# Antibody variants against a RinA family phage transcriptional regulator

Target, a RinA family phage transcriptional regulator from Lactobacillales: MADNIDHLLTDYFTGKLDVDIKMRKLELSYHSNDDENIGGGRMQNNVVRGAEITMQKLDDDYMLMRLTYIKEVIGMMFDTQTETVQKIIQERYGRKKSWLAVSMIVHIDERSARERRDEFKALIKSPLEAV

Starting Fv (heavy chain H: and light chain L:, each numbered sequentially): VH: QVQLVQSGAEVKKPGSSVKVSCKASGYTFTDYYVSWVRQAPGQGLEYLGIILPIVGVVNYNEKFKGRVTITADKSTSTAYMELSSLRSEDTAVYYCAREELVAGADPESSNVWGQGTMVTVSS VL: DVVMTQSPLSLPVTLGQPASISCRSSQSLRKFGEDDQLYWFQQRPGQSPRRLIYKVSNRDSGVPDRFSGSGSGTDFTLKISRVEAEDVGVYYCMQSVKRPGTFGQGTKLEIK

Backbone model:
């Protein structure tokens, strides 16, 4: 059964989280510019004011802050892991391999591979639940 | 005003440890990375590691073979770097620096450095 | 590990003339959906480093427009259109695709 942590890991390792962050940045850029560059009529003022507003909205946007935090926590915690654990996580979540396939790739039986994955999930659970 | 202020210079013997502090002010400490960079005399810049203070997660430069410990105290807005088993080649200026989670997000002071801490290791 | 290689390491320049510094990475700094994670720093004599350029080509606040960055993937360049006396110092490229980052060796810019 996939849980919220499994969904976050999948989003991280498939690249969906990066896309979500990029899309949120674009949304904030366009919404902060309802005055905005679509029509072009306030371009001069909008460019200076839009850049300032965009940076302030990026700093203040809780959705973008949350997505960025999740990305940085998973990335930093993943980077502390051994090469074997990193490969397990990448193949399981990024390439969506079965546990049999993962076990063959890393040369560790399925139970042991799942246990190492579960240890990683436990490691990141508390920081990610804070958001 | 955004500022990082480091502890003073230290003279150490080989085999001992040093702990350098980096006190942040003028910004929300937990919204940024803090990194540690050193520079040996006449040499280039080299990272020791980077911490995300809100959760205390650290990524280290593998070169230091577990000799470096980086921590942060959120209640005092202070980051620490401890380097153990000191050698003469560890003689360097040690800097802390603030790094944005998203580069360019703070247009006024997005990359702020401490003044540096000279650590001299000699017998 | 990502290795950053700068060229030249020493760059004597006549005042008012252009300068160009090359930086090459051992692997691509390109991320899906994001700009390349390449940064330029300046260290004037006796000072802490300061960032000049973030994500290849974006100048930080207060950096003169005579500084420009370009490149992609593994090959990057910092240019100074007309060198001034205050530009003396050491210039570093840095990657942050993998944290902590990696600096190049530095390029010492001097006025001849």
């Amino acid at each position: 059964m996939a849980d919220n942590i499994d969904h976050l890991l999948t989003d991280y390792f498939t690249g969906k989280l990066d896309v979500d962050i990029k899309m949120r940045k674009l949304e904030l850029s366009y919404h902060s510019n309802d005055d905005e560059n679509i029509g072009g009529g306030r371009m001069q003022n909008n460019v200076v004011r839009g850049a300032e507003i965009t940076m302030q909205k990026l700093d203040d946007d809780y959705m973008l802050m949350r997505l960025t935090y999740i990305k940085e926590v998973i990335g930093m915690m993943f980077d502390t892991q051994t090469e074997t654990v990193q490969k397990i996580i990448q193949e399981r979540y990024g390439r969506k391999k079965s546990w049999l396939a993962v076990s063959m790739i890393v040369h560790i039986d399925e139970r042991s591979a799942r246990e190492r994955r579960d240890e990683f999930k436990a490691l990141i659970k508390s920081p990610l639940e804070a958001v | 005003q955004v500022q990082l202020v480091q502890s003073g210079a230290e003279v150490k013997k080989p085999g001992s440890s040093v702990k350098v502090s980096c006190k942040a002010s003028g910004y929300t400490f937990t919204d940024y990375y803090v990194s540690w960079v050193r520079q040996a005399p006449g040499q280039g810049l080299e990272y020791l590691g980077i911490i995300l203070p809100i959760v205390g997660v650290v990524n280290y430069n593998e070169k230091f073979k577990g000799r470096v410990t980086i921590t942060a105290d959120k209640s005092t807005s202070t980051a620490y770097m401890e380097l153990s088993s000191l050698r003469s080649e560890d003689t360097a200026v040690y800097y802390c620096a603030r790094e944005e989670l998203v580069a360019g997000a703070d247009p006024e002071s997005s990359n702020v450095w401490g003044q540096g801490t000279m650590v001299t290791v000699s017998s | 590990d990502v290795v950053m290689t700068q060229s030249p390491l020493s760059l004597p320049v006549t005042l008012g003339q252009p300068a160009s510094i090359s930086c090459r990475s051992s692997q691509s700094l390109r991320k899906f959906g994001e700009d390349d994670q390449l940064y330029w720093f300046q260290q004037r004599p006796g000072q802490s480093p300061r960032r000049l350029i973030y994500k290849v080509s974006n100048r930080d606040s207060g950096v003169p427009d005579r500084f420009s960055g370009s490149g992609s993937g593994t090959d990057f360049t910092l240019k100074i259109s007309r060198v001034e006396a205050e530009d003396v110092g050491v210039y570093y490229c840095m990657q942050s695709v993998k944290r902590p980052g990696t600096f190049g060796q530095g390029t010492k810019l001097e006025i001849k």

All structures and outcomes here are computed predictions, and none has been tested experimentally.

## CDR-H2 and CDR-H3

Q: H:Val57 in CDR-H2 rests against target Met76 and Met77. What does H:p.Val57Phe do?

A: Predicted binding is much weaker than for the starting design. No reliable binding arrangement emerges, so a poor fit for the bulky ring is only an inference.

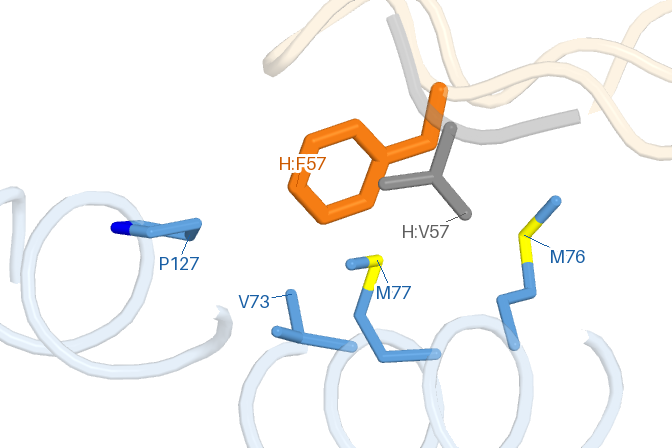
H:p.Val57Phe near target Met76, Met77 and Pro127, with the old side chain gray, the new one orange and target residues blue. Dashes in these pictures mark polar contacts in a single prediction; the text follows the consensus of the predictions, so the two can differ.

Q: H:Val102 in CDR-H3 lies against target Thr68. How does H:p.Val102Ala fare?

A: The modelled interaction gets much stronger, and this variant becomes the running best. Alanine contacts target Lys71, and its backbone hydrogen-bonds to Glu72. Elsewhere, H:Asp31 and the H:Thr30 backbone gain hydrogen bonds to target Tyr69, and H:Val57 reaches target Pro127. The smaller side chain probably lets the loops settle closer.

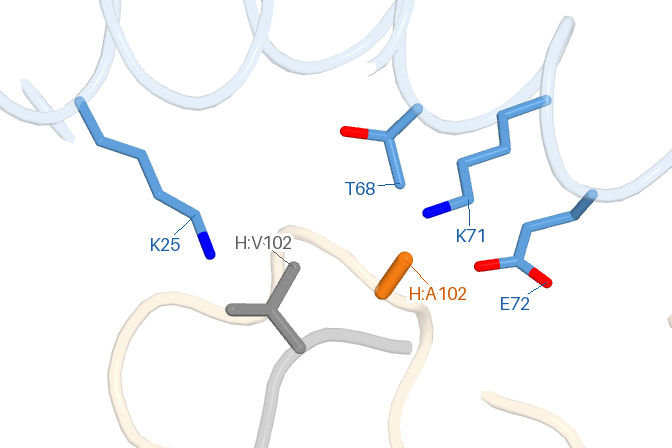
H:p.Val102Ala beside target Thr68, Lys71 and Glu72.

Q: H:Val55 in CDR-H2 touches target Pro127. What follows from H:p.Val55Trp?

A: This variant is predicted to bind far worse than the running best. It cannot be placed on the target with confidence, perhaps because the indole needs too much room.

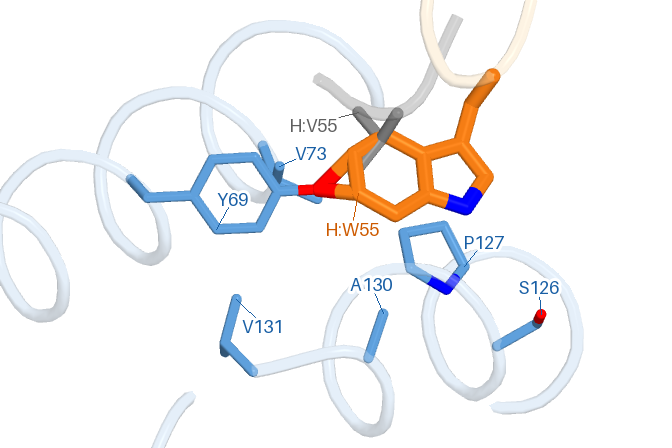
H:p.Val55Trp with target Tyr69, Val73 and Pro127.

Q: H:Ala102 contacts target Lys71 and bonds through its backbone to Glu72. What is the effect of H:p.Ala102Asn?

A: Predicted binding is weaker. Asparagine only grazes target Lys25, and H:Ala103 leaves target Thr68, although H:Leu52 gains contact with target Tyr69. The larger residue seems to unseat the loop.

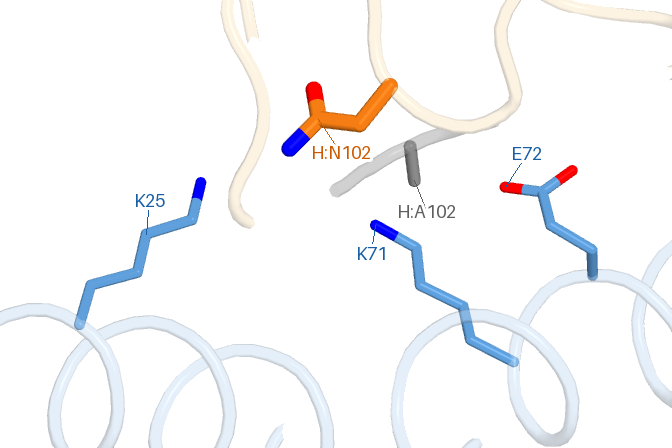
H:p.Ala102Asn near target Lys25, Lys71 and Glu72.

Q: H:Leu101 in CDR-H3 nestles against target Thr68, Tyr69 and Glu72. What happens with H:p.Leu101Val?

A: The mutation is predicted to be strongly deleterious. There is no dependable model of the complex, but the shorter valine may be unable to span this patch.

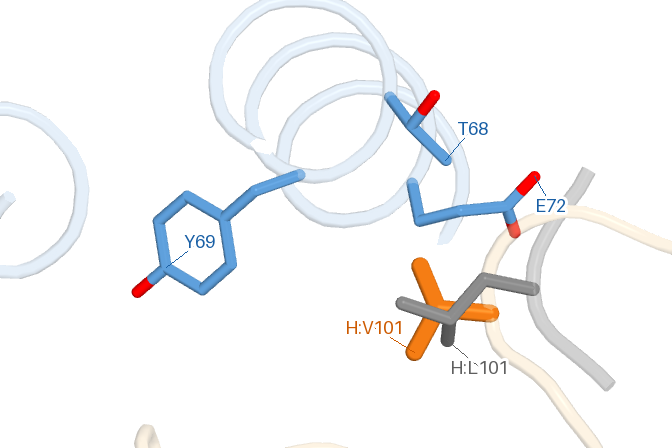
H:p.Leu101Val with target Thr68, Tyr69 and Glu72.

Q: H:Val57 now touches target Met76, Met77 and Pro127. How does H:p.Val57Trp compare?

A: The modelled interaction gets weaker. Tryptophan keeps only Met76, and the antibody shifts, gaining packing elsewhere but losing hydrogen bonds to target Tyr69 and the Met76 backbone. As with phenylalanine, bulk is the likely problem.

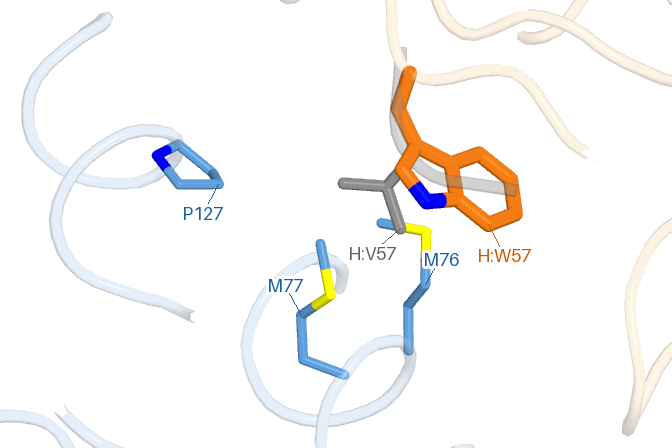
H:p.Val57Trp beside target Met76, Met77 and Pro127.

Q: H:p.Ala102Tyr puts a ring where alanine meets target Lys71 and Glu72. What results?

A: The variant is predicted to bind worse. Tyrosine lies against target Ile21 and Thr68, while the antibody moves and loses its hydrogen bonds to target Tyr69. Making room for the ring apparently undoes gains that came with alanine.

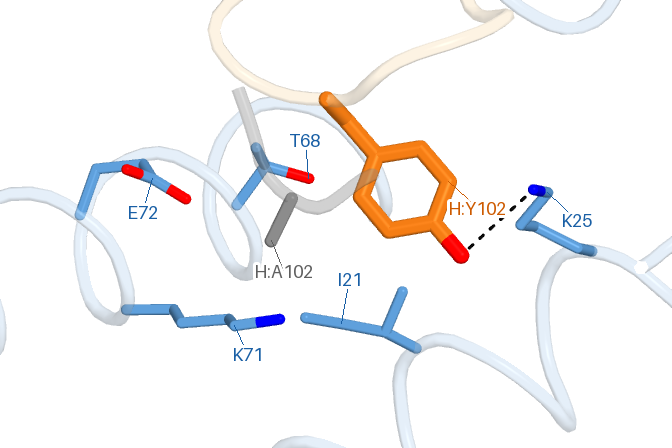
H:p.Ala102Tyr among target Ile21, Thr68, Lys71 and Glu72.

Q: H:Val58 in CDR-H2 only brushes target Met76. What does H:p.Val58Trp do?

A: Predicted binding is far weaker. The antibody's placement is uncertain, so contacts offer no explanation, though tryptophan might distort the loop.

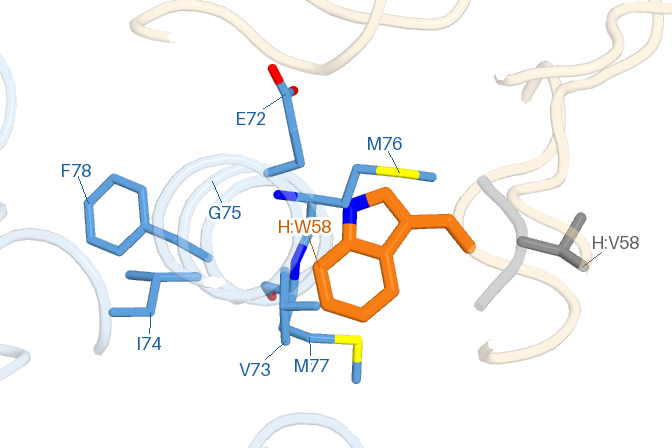
H:p.Val58Trp overlaid on the earlier design's pose, near target Gly75, Met76 and Met77.

## CDR-H1 and CDR-H3

Q: H:Asp31 in CDR-H1 hydrogen-bonds to target Tyr69. How does H:p.Asp31Asn fare?

A: It is predicted to be beneficial and joins H:p.Val102Ala in the running best. Asparagine keeps the bond and adds contact with target Met65. A neutral amide probably suits that nonpolar neighbor better than a charge does.

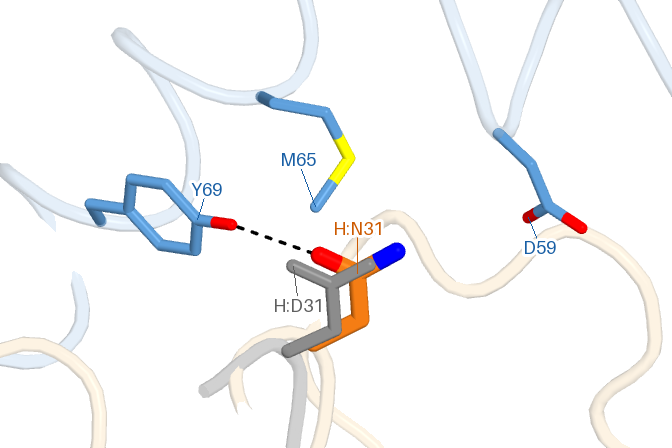
H:p.Asp31Asn near target Asp59, Met65 and Tyr69.

Q: H:Ala102 still meets target Lys71 and Glu72. What comes of H:p.Ala102Glu?

A: The modelled interaction gets weaker. Glutamate forms a salt bridge with Lys71, but H:Asn31 loses its bond to target Tyr69, and H:Leu101 parts from target Tyr69 and Glu72. Small size appears to matter more here than charge pairing.

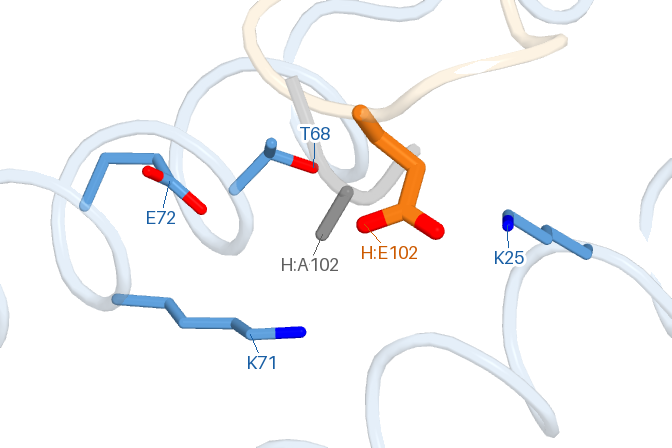
H:p.Ala102Glu with target Thr68, Lys71 and Glu72.

Q: H:Gly104 in CDR-H3 makes only glancing contact with target Lys25. What is the effect of H:p.Gly104Leu?

A: Predicted binding is stronger, and the mutation is added to the running best. Leucine covers target Leu64, Met65 and Thr68, while the backbones of H:Ala103 and L:Phe32 bond to target Lys25 and Lys71, respectively. Burying nonpolar surface plausibly outweighs the packing lost by H:Ala102, H:Ala103 and H:Ala105.

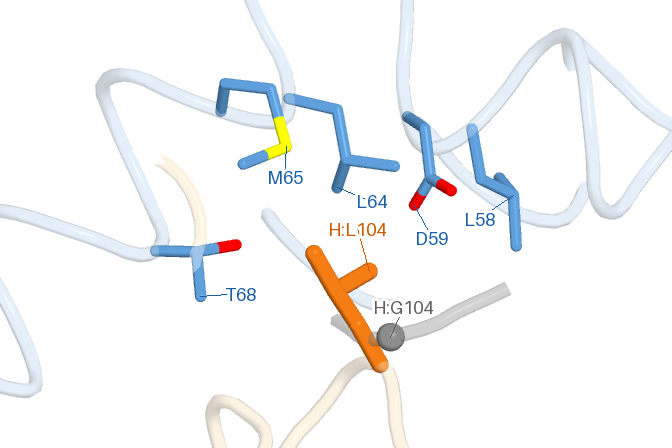
H:p.Gly104Leu beside target Leu64, Met65 and Thr68.

## Around target Glu72 and Met76

Q: L:Arg99 in CDR-L3 forms a salt bridge with target Glu72. How does L:p.Arg99Lys compare?

A: It is predicted to be neutral, so arginine stays. The bridge gives way to a backbone hydrogen bond with target Asp79, and L:Phe32 loses its bond to target Lys71. The new contact may offset these losses.

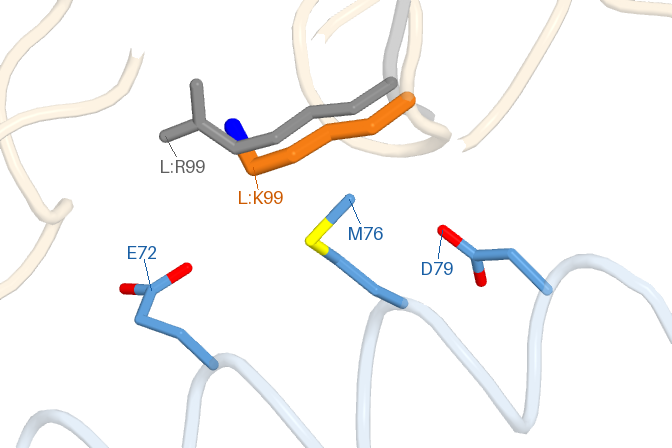
L:p.Arg99Lys near target Glu72, Met76 and Asp79.

Q: H:Ile50 in CDR-H2 scarcely reaches target Met76. What happens with H:p.Ile50Arg?

A: The variant is predicted to bind much worse. Arginine also just skims Met76. Contacts elsewhere are both gained and lost, and do not explain so large an effect. A charge may be poorly tolerated in place of this nonpolar residue.

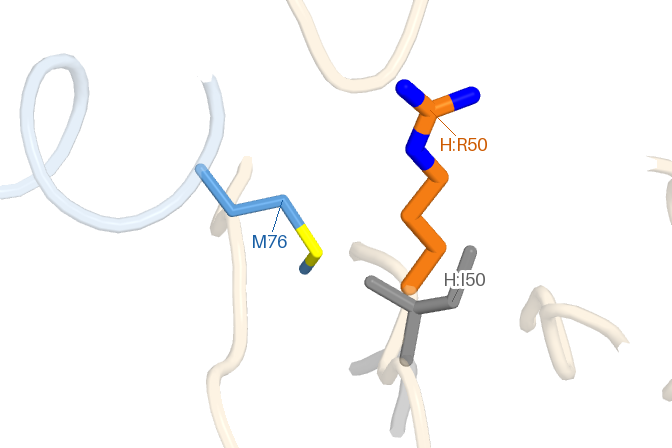
H:p.Ile50Arg with target Met76.

Q: H:Tyr33 in CDR-H1 hydrogen-bonds to target Glu72 and leans on both it and Met76. What does H:p.Tyr33Lys do?

A: Predicted binding is about the same, and tyrosine is retained. Lysine lies along Glu72 and forms a salt bridge with it, while H:Leu52 picks up Glu72 and Met76. Together they may stand in for the ring.

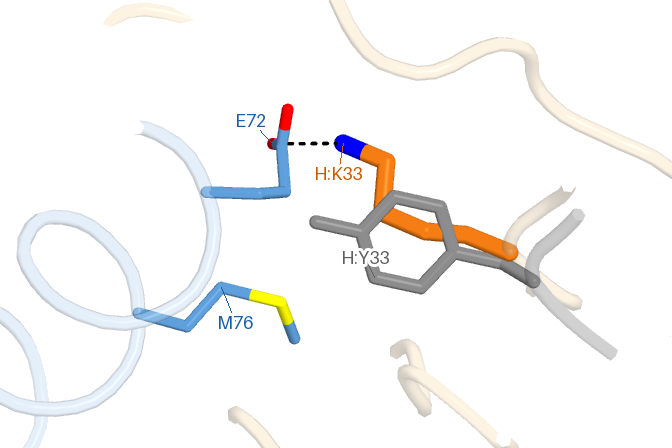
H:p.Tyr33Lys beside target Glu72 and Met76.

## Around target Pro127, Lys71 and Thr68

Q: H:Val55 sits against target Pro127. What follows from H:p.Val55Ile?

A: The modelled interaction gets much weaker. Isoleucine keeps Pro127 and adds target Val73, but H:Asn59 loses its hydrogen bond to the target Met76 backbone. Taken with the tryptophan result, this suggests a tight size limit, though the contacts explain the drop only partly.

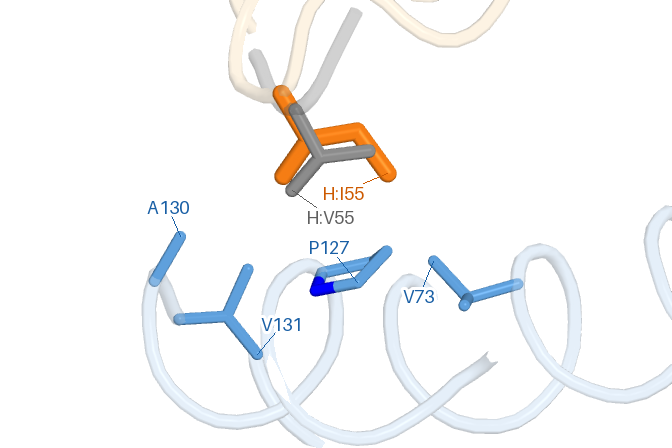
H:p.Val55Ile near target Val73 and Pro127.

Q: L:Glu34 in CDR-L1 forms a salt bridge with target Lys71 but lies near the like-charged Asp18. How does L:p.Glu34Asp fare?

A: The mutation is predicted to be neutral and is not carried forward. Aspartate keeps the bridge and avoids Asp18, while L:Phe32 trades its bond to target Lys71 for contact with Thr14. These changes may cancel out.

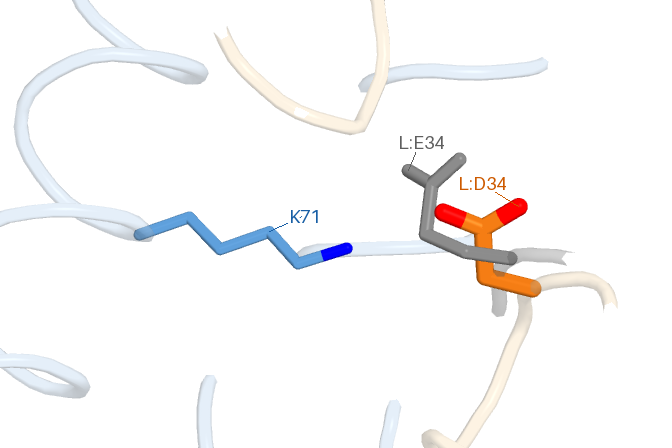
L:p.Glu34Asp with target Lys71.

Q: H:Leu104 covers target Leu64, Met65 and Thr68. What results from H:p.Leu104Tyr?

A: Predicted binding is weaker. Tyrosine retains only Thr68, and L:Phe32 loses its bond to target Lys71. The flat, polar-tipped ring probably fits this patch less well than leucine.

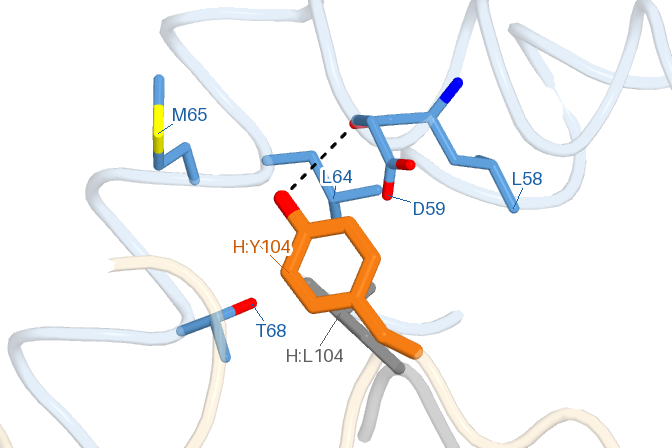
H:p.Leu104Tyr beside target Leu64, Met65 and Thr68.

## The whole interface

The overall best design carries H:p.Asp31Asn + H:p.Val102Ala + H:p.Gly104Leu and is predicted to bind far better than the starting Fv.

Its sequence: VH: QVQLVQSGAEVKKPGSSVKVSCKASGYTFTNYYVSWVRQAPGQGLEYLGIILPIVGVVNYNEKFKGRVTITADKSTSTAYMELSSLRSEDTAVYYCAREELAALADPESSNVWGQGTMVTVSS VL: DVVMTQSPLSLPVTLGQPASISCRSSQSLRKFGEDDQLYWFQQRPGQSPRRLIYKVSNRDSGVPDRFSGSGSGTDFTLKISRVEAEDVGVYYCMQSVKRPGTFGQGTKLEIK

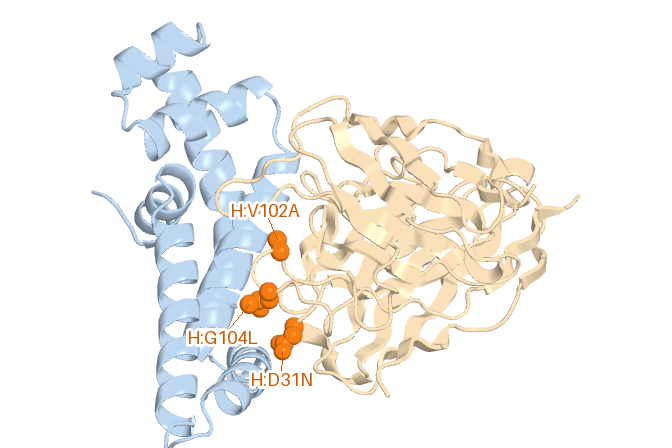
The final complex, with the target pale blue, the antibody pale orange and side chains that differ from the start as orange spheres.

The predictions favor a close fit of CDR-H3 along the target's helical surface. That means leucine's reach at H:101 for target Thr68, Tyr69 and Glu72, a small alanine at H:102, and an aliphatic leucine at H:104 for target Leu64 and Met65. In CDR-H2, they favor compact valines at H:55 and H:57 against the nonpolar patch of target Met76, Met77 and Pro127, with H:Asn59 bonding to the Met76 backbone.

Among polar contacts, they favor a neutral amide at H:31 beside target Tyr69. There is more latitude near target Lys71 and Glu72, where tyrosine or lysine at H:33, arginine or lysine at L:99, and either acidic residue at L:34 fare similarly as single changes.

The predictions argue against enlarging H:Val55, H:Val57, H:Val58 or H:Ala102, shortening H:Leu101, and placing arginine at H:50 or tyrosine at H:104. An added contact, even a salt bridge, may not repay the contacts it disturbs nearby.